# A nanobody against a Trebonia STAS domain

The nanobody covers a largely helical surface of a STAS domain-containing protein from Trebonia sp., where nonpolar side chains lie among charged and polar ones.

Target sequence: MNTDPPSTGSDSLAFSVSREAGYAVLSVAGNIDTGTEQRFRDALASVLAHGAPRIVVDLSRVAFMSSAGVGVLMGVRRVLADAGGSLVLASPHGEVAQVLSITGVAEVIPVAASVADAVAALGS

Starting nanobody: QVQLVETGGGLVQPGGSLRLSCTASGFTLSNYALTWYRQAPGKQRELVAVIGSYDGSTNYTDSVRGRFTISRDNTKNMVYLQMNSLKPEDTAVYYCNVFGSDSWGQGTQVTVSS

This is the structural model for those sequences.
């Protein structure tokens, strides 16, 4: 049985980036809240600064997202659109999927069930 | 509330150079990725350049690549846009902004005219 605590609170957020021709996938693990929103914003900025204005955010390992995280997504969507690119979210689940639905993010940022589906949506 | 102030604009001849500056009080810019935007008369605001907060990575819109350089000096809490080989189409009000923010300063006017 796994005895490690789950990723918790504002102190724990991890990223990895897979860079492809014409897009990047930012995989996020942990909680996106007021304590981590700056790190989330900076990770997205770094992906754009390395030349990828078309970004998939893989939320499959994100356990929690607050209104701060929603704000980051909305602001970054605008910047990526201004750069001629786009933002797609992949694999939100549980409470995160509910937050995206309730806040209306899913009506302005495409949400896909998998990274593969999200990549297919980037062309839109 | 964060206040970003743009300075360094002016009138310059084609082929000339300007350095724009972005400053803040009560706010440490080194913790944030920053953008420069510009807005020409009658046009929508467009992204010009971005600089990352941690790795110093940069990217540019195609029309300025190779001519403009975004940089930062964390000891002075400043971000710059060095603009070389200026063209009449670079005429615009230039704005700096925290990446993804909708809070805008007054901007600084750049006019490229012979």
């Amino acid at each position: 049985m796994n005895t490690d605590p789950p990723s918790t609170g504002s102190d724990s957020l991890a990223f990895s980036v897979s860079r492809e021709a014409g897009y990047a996938v930012l995989s996020v693990a942990g909680n996106i809240d007021t304590g981590t929103e700056q790190r989330f914003r900076d990770a997205l900025a770094s992906v754009l600064a390395h030349g990828a204005p078309r970004i998939v955010v893989d939320l499959s390992r994100v356990a929690f997202m607050s209104s701060a995280g929603v704000g980051v997504l909305m602001g970054v969507r605008r910047v990526l659109a201004d750069a001629g690119g786009s933002l797609v979210l992949a694999s939100p689940h549980g409470e995160v999927a509910q937050v995206l639905s309730i806040t209306g993010v899913a009506e302005v940022i495409p949400v896909a069930a998998s990274v593969a589906d999200a990549v297919a949506a980037l062309g839109s | 509330q964060v206040q970003l102030v743009e300075t360094g604009g002016g009138l310059v001849q084609p082929g000339g150079s300007l350095r724009l500056s972005c400053t803040a009080s009560g706010f440490t810019l080194s913790n944030y990725a920053l953008t420069w935007y510009r807005q020409a008369p009658g046009k929508q605001r467009e992204l010009v350049a971005v600089i990352g907060s941690y790795d110093g990575s940069t990217n540019y819109t195609d029309s300025v690549r190779g001519r403009f350089t975004i940089s930062r000096d964390n000891t002075k809490n400043m971000v710059y846009l060095q603009m070389n080989s200026l063209k009449p189409e670079d005429t615009a009000v230039y704005y700096c902004n925290v990446f993804g923010s909708d809070s805008w300063g007054q901007g600084t006017q750049v006019t490229v005219s012979s």

On the target, Leu44, Ala45, Leu48, Ala49, Val76 and Val79 form the nonpolar part, with Arg41, Asp42, His50 and Asp82 nearby. All structures and outcomes here are predictions, with no affinity measurements behind them.

Numbering is sequential along each chain, not by an antibody scheme. Every change is made to the binder's baseline, the best design so far, initially the starting nanobody.

## Design 1

What happens with valine in place of Ala33, Tyr54 and Phe99?

Prediction: The design is predicted to bind far worse, with no reliable pose. In the baseline, Phe99 of CDR3 rests against the target's Leu44, Ala45, Leu48, Val76 and Val79. Valine may be too short there, but the other changes could also contribute.

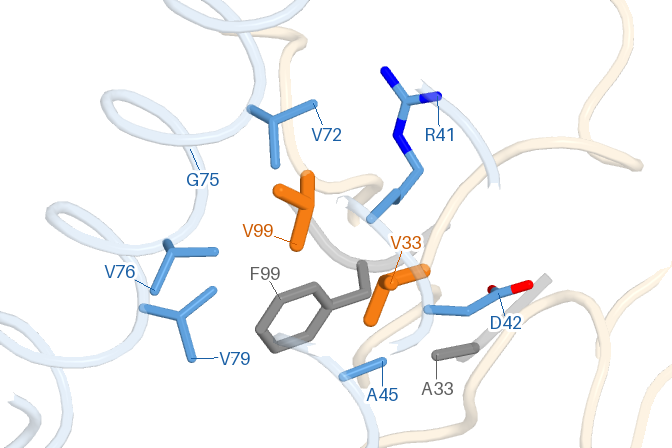
Valines at 33 and 99 near target Arg41, Ala45 and Val76, with old side chains gray, new ones orange and target residues blue. The close-ups each come from a single predicted structure, whose polar contacts are dashed; some don't hold up in repeat predictions, and the text doesn't count them.

## Design 2

How does CDR2 fare with histidine in place of Asp55 and leucine in place of Asn59?

Prediction: The pair is predicted to be harmless, without gain, so the baseline stays. Hydrogen bonds from 55 to target Ser46 and His50, and from 59 to the target's Leu48 backbone, disappear. Leu59 packing against Leu48 and a new bond from binder Ser57 to His50 may compensate.

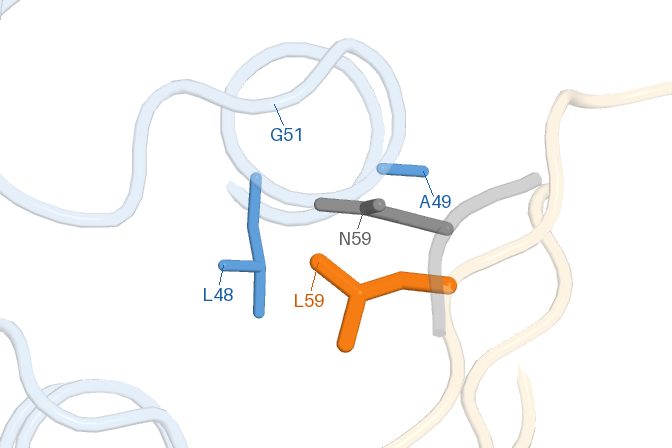
Leucine at 59 beside target Leu48, Ala49 and Gly51.

## Design 3

What follows from alanine in place of Ser53, tyrosine in place of Phe99 and threonine in place of Gly100?

Prediction: The calculation strongly disfavors this design and cannot place it confidently. Alanine lacks the hydroxyl that bonds to target Asp42, and both CDR3 changes add bulk; their effects cannot be separated here.

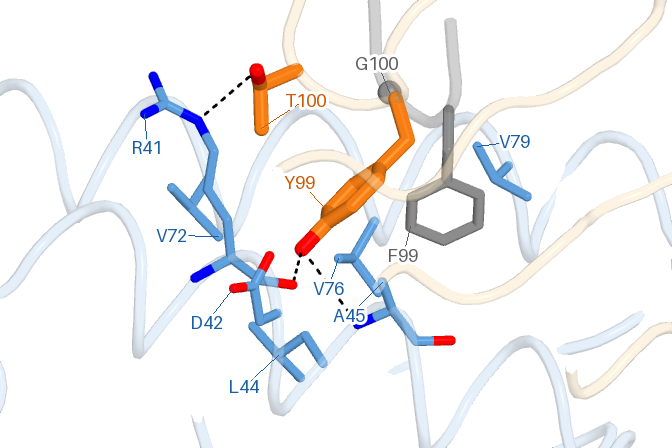
Tyrosine at 99 and threonine at 100 near target Arg41, Leu44 and Val76.

## Design 4

What does tyrosine in place of Phe99 do alone?

Prediction: It is expected to reduce affinity sharply, leaving no dependable pose. The only addition is a hydroxyl, which the target's nonpolar patch probably accommodates poorly.

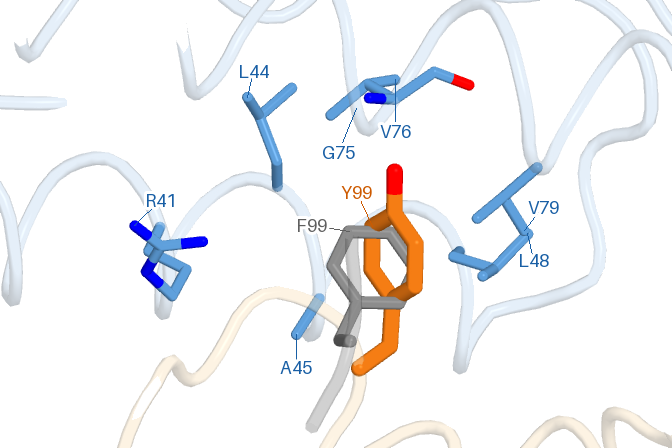
Tyrosine at 99 among target Leu44, Leu48, Val76 and Val79.

## Design 5

How about arginine in place of Gly52 and lysine in place of Tyr54?

Prediction: The pair is predicted to destabilize the complex greatly, and no clear pose emerges. Gly52 grazes target Ala49, so arginine may lack room, while lysine removes the ring lying against target Asp42.

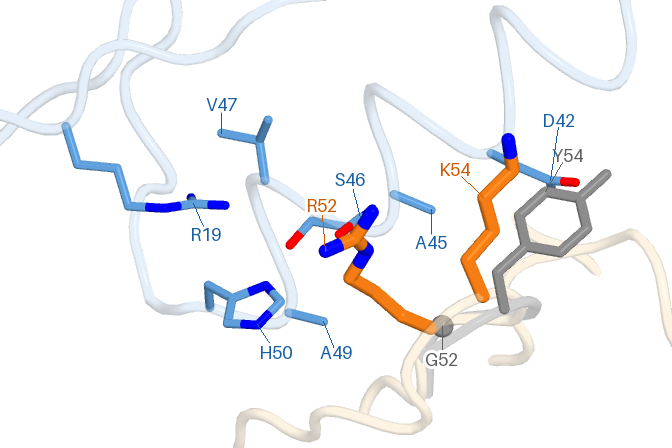
Arginine at 52 and lysine at 54, overlaid on the earlier pose, near target Asp42, Ser46 and Ala49.

## Design 6

What comes of arginine in place of Ser57, valine in place of Asn59 and aspartate in place of Gly100?

Prediction: The combination is predicted to be very harmful, with its placement unresolved. Valine cannot make Asn59's side-chain hydrogen bonds, and aspartate brings charge near target Val76 and Val79; neither is proven responsible.

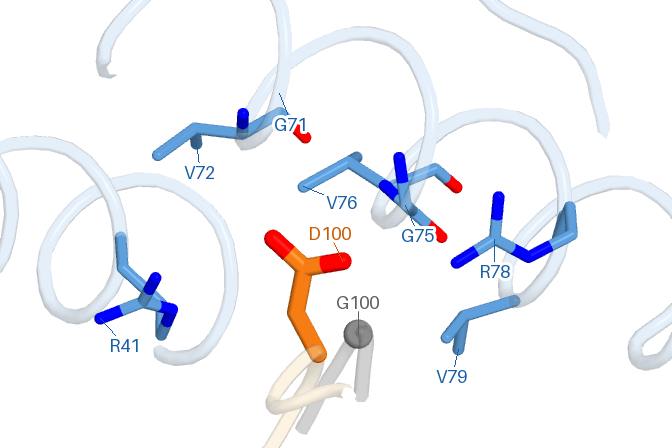
Aspartate at 100 near target Arg41, Gly75 and Val76.

## Design 7

What about serine in place of Tyr54, with tyrosine in place of both Phe99 and Ser101?

Prediction: Much worse binding is predicted, without a credible pose. Tyr99 alone suffices for such a loss, so little is learned about 54, or about 101, whose backbone bonds to target Arg78 in the baseline.

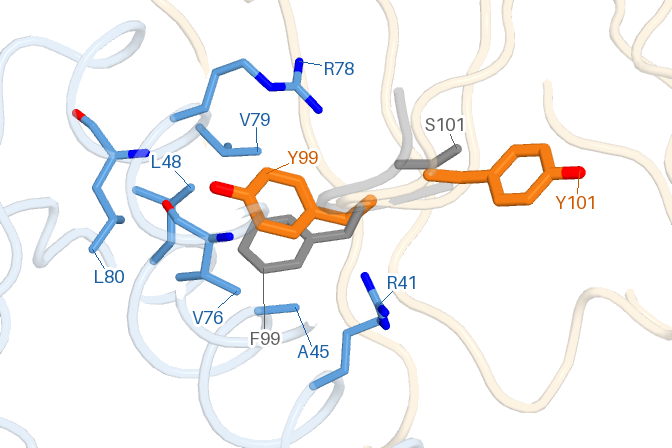
Tyrosines at 99 and 101, overlaid on the earlier pose, near target Arg41, Arg78 and Val79.

## Design 8

What is the effect of arginine in place of Ser53 and isoleucine in place of Ser57?

Prediction: The pair is expected to reduce affinity. Arg53 turns a hydrogen bond with target Asp42 into a salt bridge, and Ile57 still lies against Ala49 and His50. Elsewhere, some hydrogen bonds break and others form, so the contacts do not explain the decline.

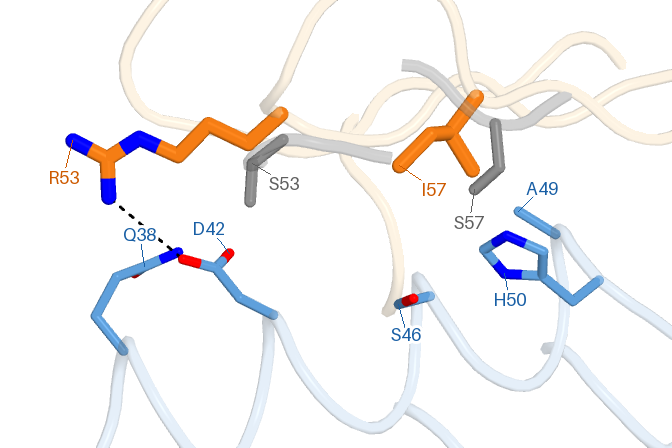
Arginine at 53 and isoleucine at 57 near target Asp42, Ala49 and His50.

## Design 9

How does tryptophan in place of Gly100 fare?

Prediction: It is heavily disfavored by the calculation, which settles on no pose. Glycine already brushes target Arg41, Gly75 and Val76, suggesting too little space for an indole ring.

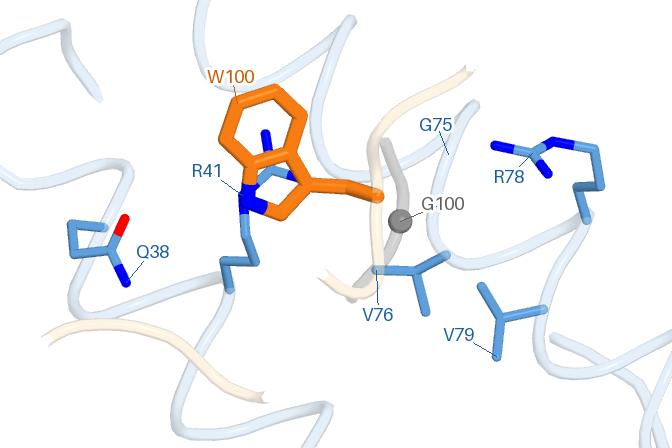
Tryptophan at 100, overlaid on the earlier pose, near target Arg41, Gly75 and Val76.

## Design 10

What does threonine in place of Ser53 do?

Prediction: This design is predicted to bind better and becomes the baseline. Threonine keeps the hydrogen bond to target Asp42 and adds packing against it, plausibly through its methyl group. Binder Leu47 and Asn59 gain bonds to the backbones of target Asp82 and Gly51, while Tyr37 and Asp55 lose theirs to Asp82 and His50.

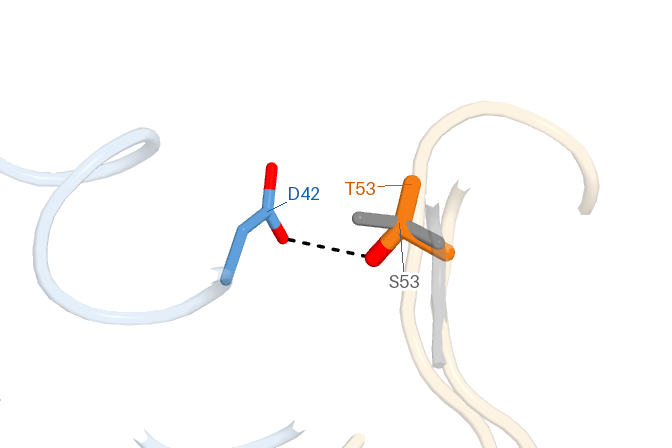
Threonine at 53 beside target Asp42.

## Design 11

What follows from isoleucine in place of Asn31 and tyrosine in place of Phe99?

Prediction: A large drop in affinity is expected, with no trustworthy pose. Asn31 of CDR1 only skims target Gln38 and Asp42, and Tyr99 probably masks any effect there.

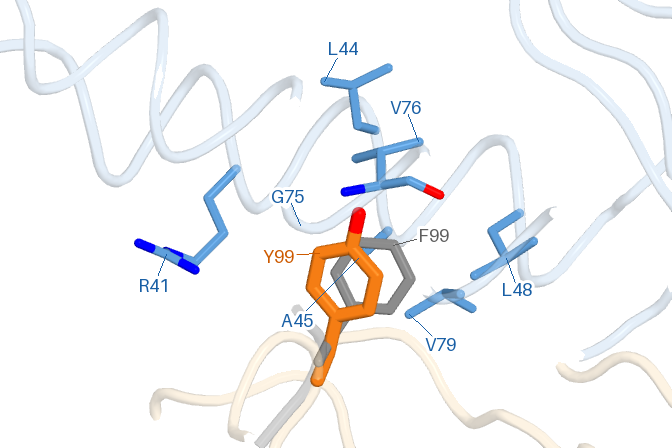
Tyrosine at 99 near target Leu44, Ala45 and Val76.

## Design 12

And leucine in place of Phe99?

Prediction: Leucine is predicted to be very harmful, leaving the pose uncertain. Being nonpolar is apparently not enough: the patch seems to need phenylalanine's broad, flat ring.

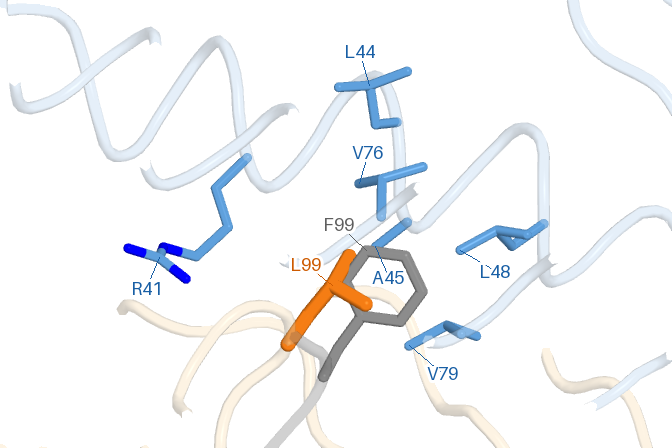
Leucine at 99 among target Leu44, Leu48, Val76 and Val79.

## Design 13

What happens with leucine in place of Gly52, tyrosine in place of Phe99 and proline in place of Gly100?

Prediction: The complex is predicted to be greatly destabilized and has no convincing pose. Leucine could crowd target Ala49 and proline constrains the loop, but Tyr99 could account for the result alone.

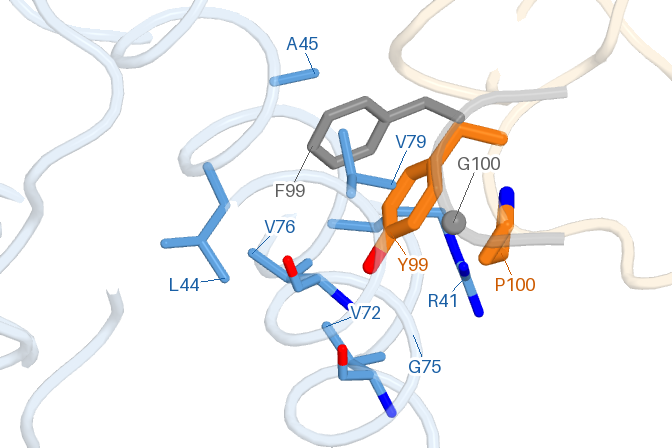
Tyrosine at 99 and proline at 100, overlaid on the earlier pose, near target Arg41, Gly75 and Val76.

## Design 14

How does alanine in place of Gly100 fare?

Prediction: It is expected to enhance affinity and is carried forward. Where glycine made only glancing contact, alanine packs against target Gly75 and Val76, and its backbone hydrogen-bonds to Arg41. A methyl group seems to fill a gap too small for tryptophan.

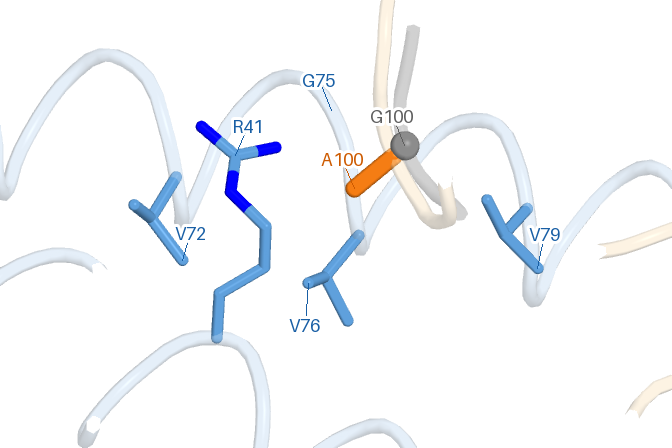
Alanine at 100 beside target Arg41, Gly75 and Val76.

## Design 15

What about isoleucine in place of Tyr54 and alanine in place of Ser57?

Prediction: The pair is predicted to be helpful, and both join the baseline. Ile54 gives up a faint contact with target Asp42, and Ala57 rests on His50 as serine did. Thr53 and Phe99 lose some packing, so the contacts leave the gain unexplained.

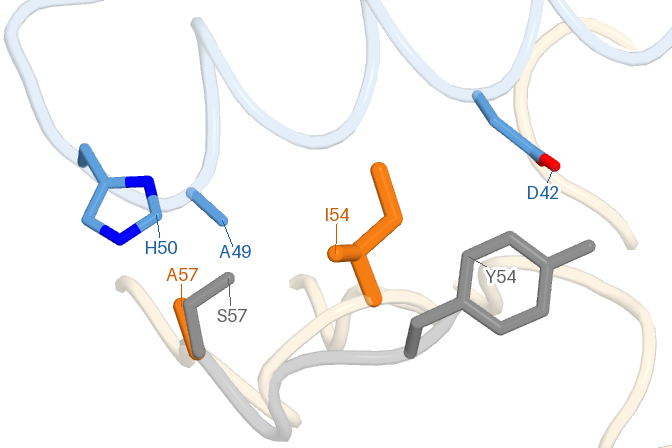
Isoleucine at 54 and alanine at 57 near target Asp42, Ala49 and His50.

## Design 16

What comes of glutamate in place of Asp55 and valine in place of Thr58?

Prediction: The design is predicted to bind worse. Asp55 bonds to target His50 in the current baseline; the longer glutamate does not, and Ala57 also loses contact with His50. These losses may matter, though Val58, still grazing Ala49, could contribute.

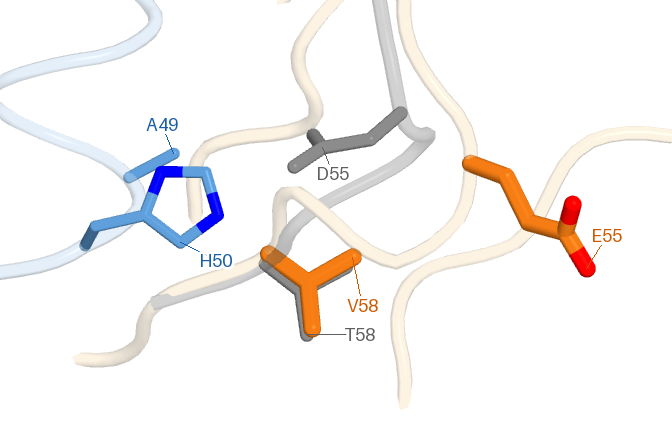
Glutamate at 55 and valine at 58 near target Ala49 and His50.

## Design 17

What results from alanine in place of Ser30 and Gly52, with methionine in place of Leu34?

Prediction: The calculation favors this design, which becomes the baseline. Ala52 comes lightly against target Ser46 and Ala49, while 30 and 34 in CDR1 make no lasting target contact. The benefit may lie in loop shape, but no single change can be credited.

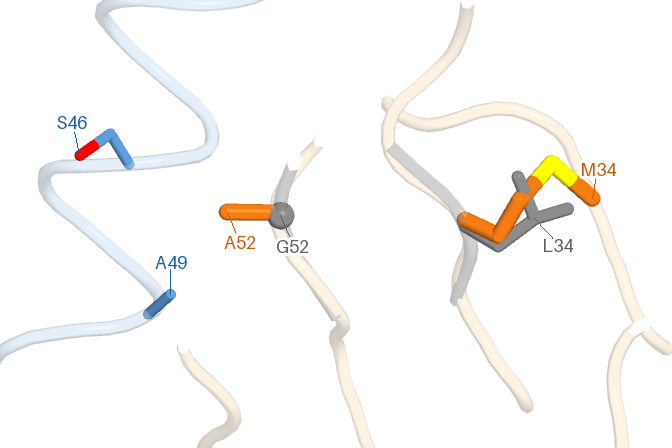
Alanine at 52 and methionine at 34, with target Ser46 and Ala49.

## Design 18

What happens with glycine in place of Asn59 and tyrosine in place of Phe99?

Prediction: Affinity is expected to fall steeply. Tyr99 keeps phenylalanine's contacts this time, though its hydroxyl may still be costly. Gly59 loses the bonds to the target's Leu48 and Gly51 backbones, and framework residues Arg45 and Leu47 release target Asp82.

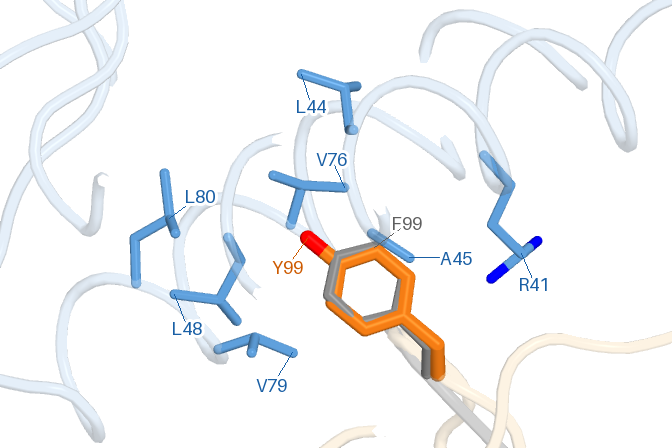
Tyrosine at 99 among target Arg41, Leu44, Val76 and Val79.

## Design 19

What does serine in place of Phe99 do?

Prediction: Far worse binding is predicted, with no reliable pose. Small, polar serine presumably leaves the target's nonpolar patch uncovered.

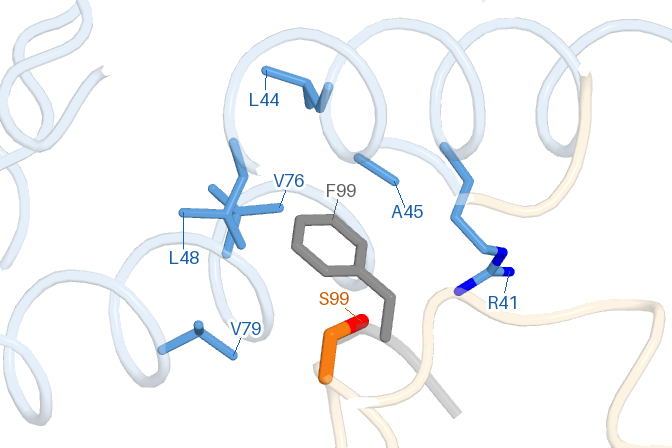
Serine at 99 near target Leu44, Ala45, Val76 and Val79.

## What this target wants

Design 17 is the best overall, predicted to bind far better than the start through a confidently modelled interface. It carries Ala30, Met34, Ala52, Thr53, Ile54, Ala57 and Ala100.

Final nanobody: QVQLVETGGGLVQPGGSLRLSCTASGFTLANYAMTWYRQAPGKQRELVAVIATIDGATNYTDSVRGRFTISRDNTKNMVYLQMNSLKPEDTAVYYCNVFASDSWGQGTQVTVSS

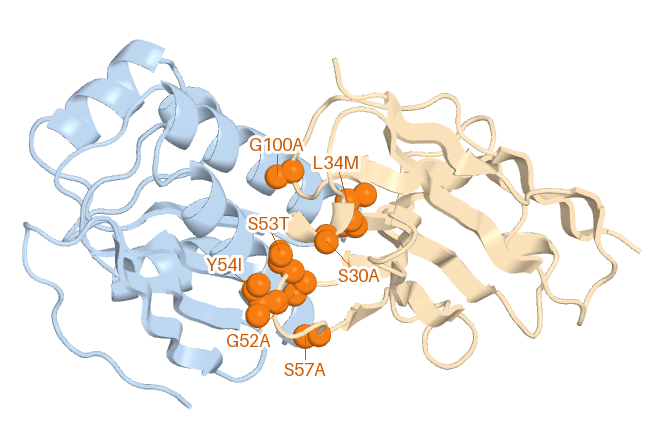
The final complex, target pale blue and binder pale orange, with side chains that differ from the start as orange spheres.

The predictions favor phenylalanine at binder position 99, against target Leu44, Ala45, Val76 and Val79, and alanine at 100, against Gly75 and Val76. Both backbones bond to target Arg41.

In CDR2, they favor threonine at 53 for target Asp42. The best design also keeps Val50 against Leu48 and Ala49, Asp55 and Ala57 at His50, and Asn59 bonded to the target backbone, although histidine at 55 with leucine at 59 is tolerated. Framework Tyr37, Arg45 and Leu47 hold target Asp82.

The calculations argue against tyrosine, leucine or serine at 99 and tryptophan at 100. Large side chains at 52 and arginine at 53 also look unfavorable, though they appear only alongside other changes.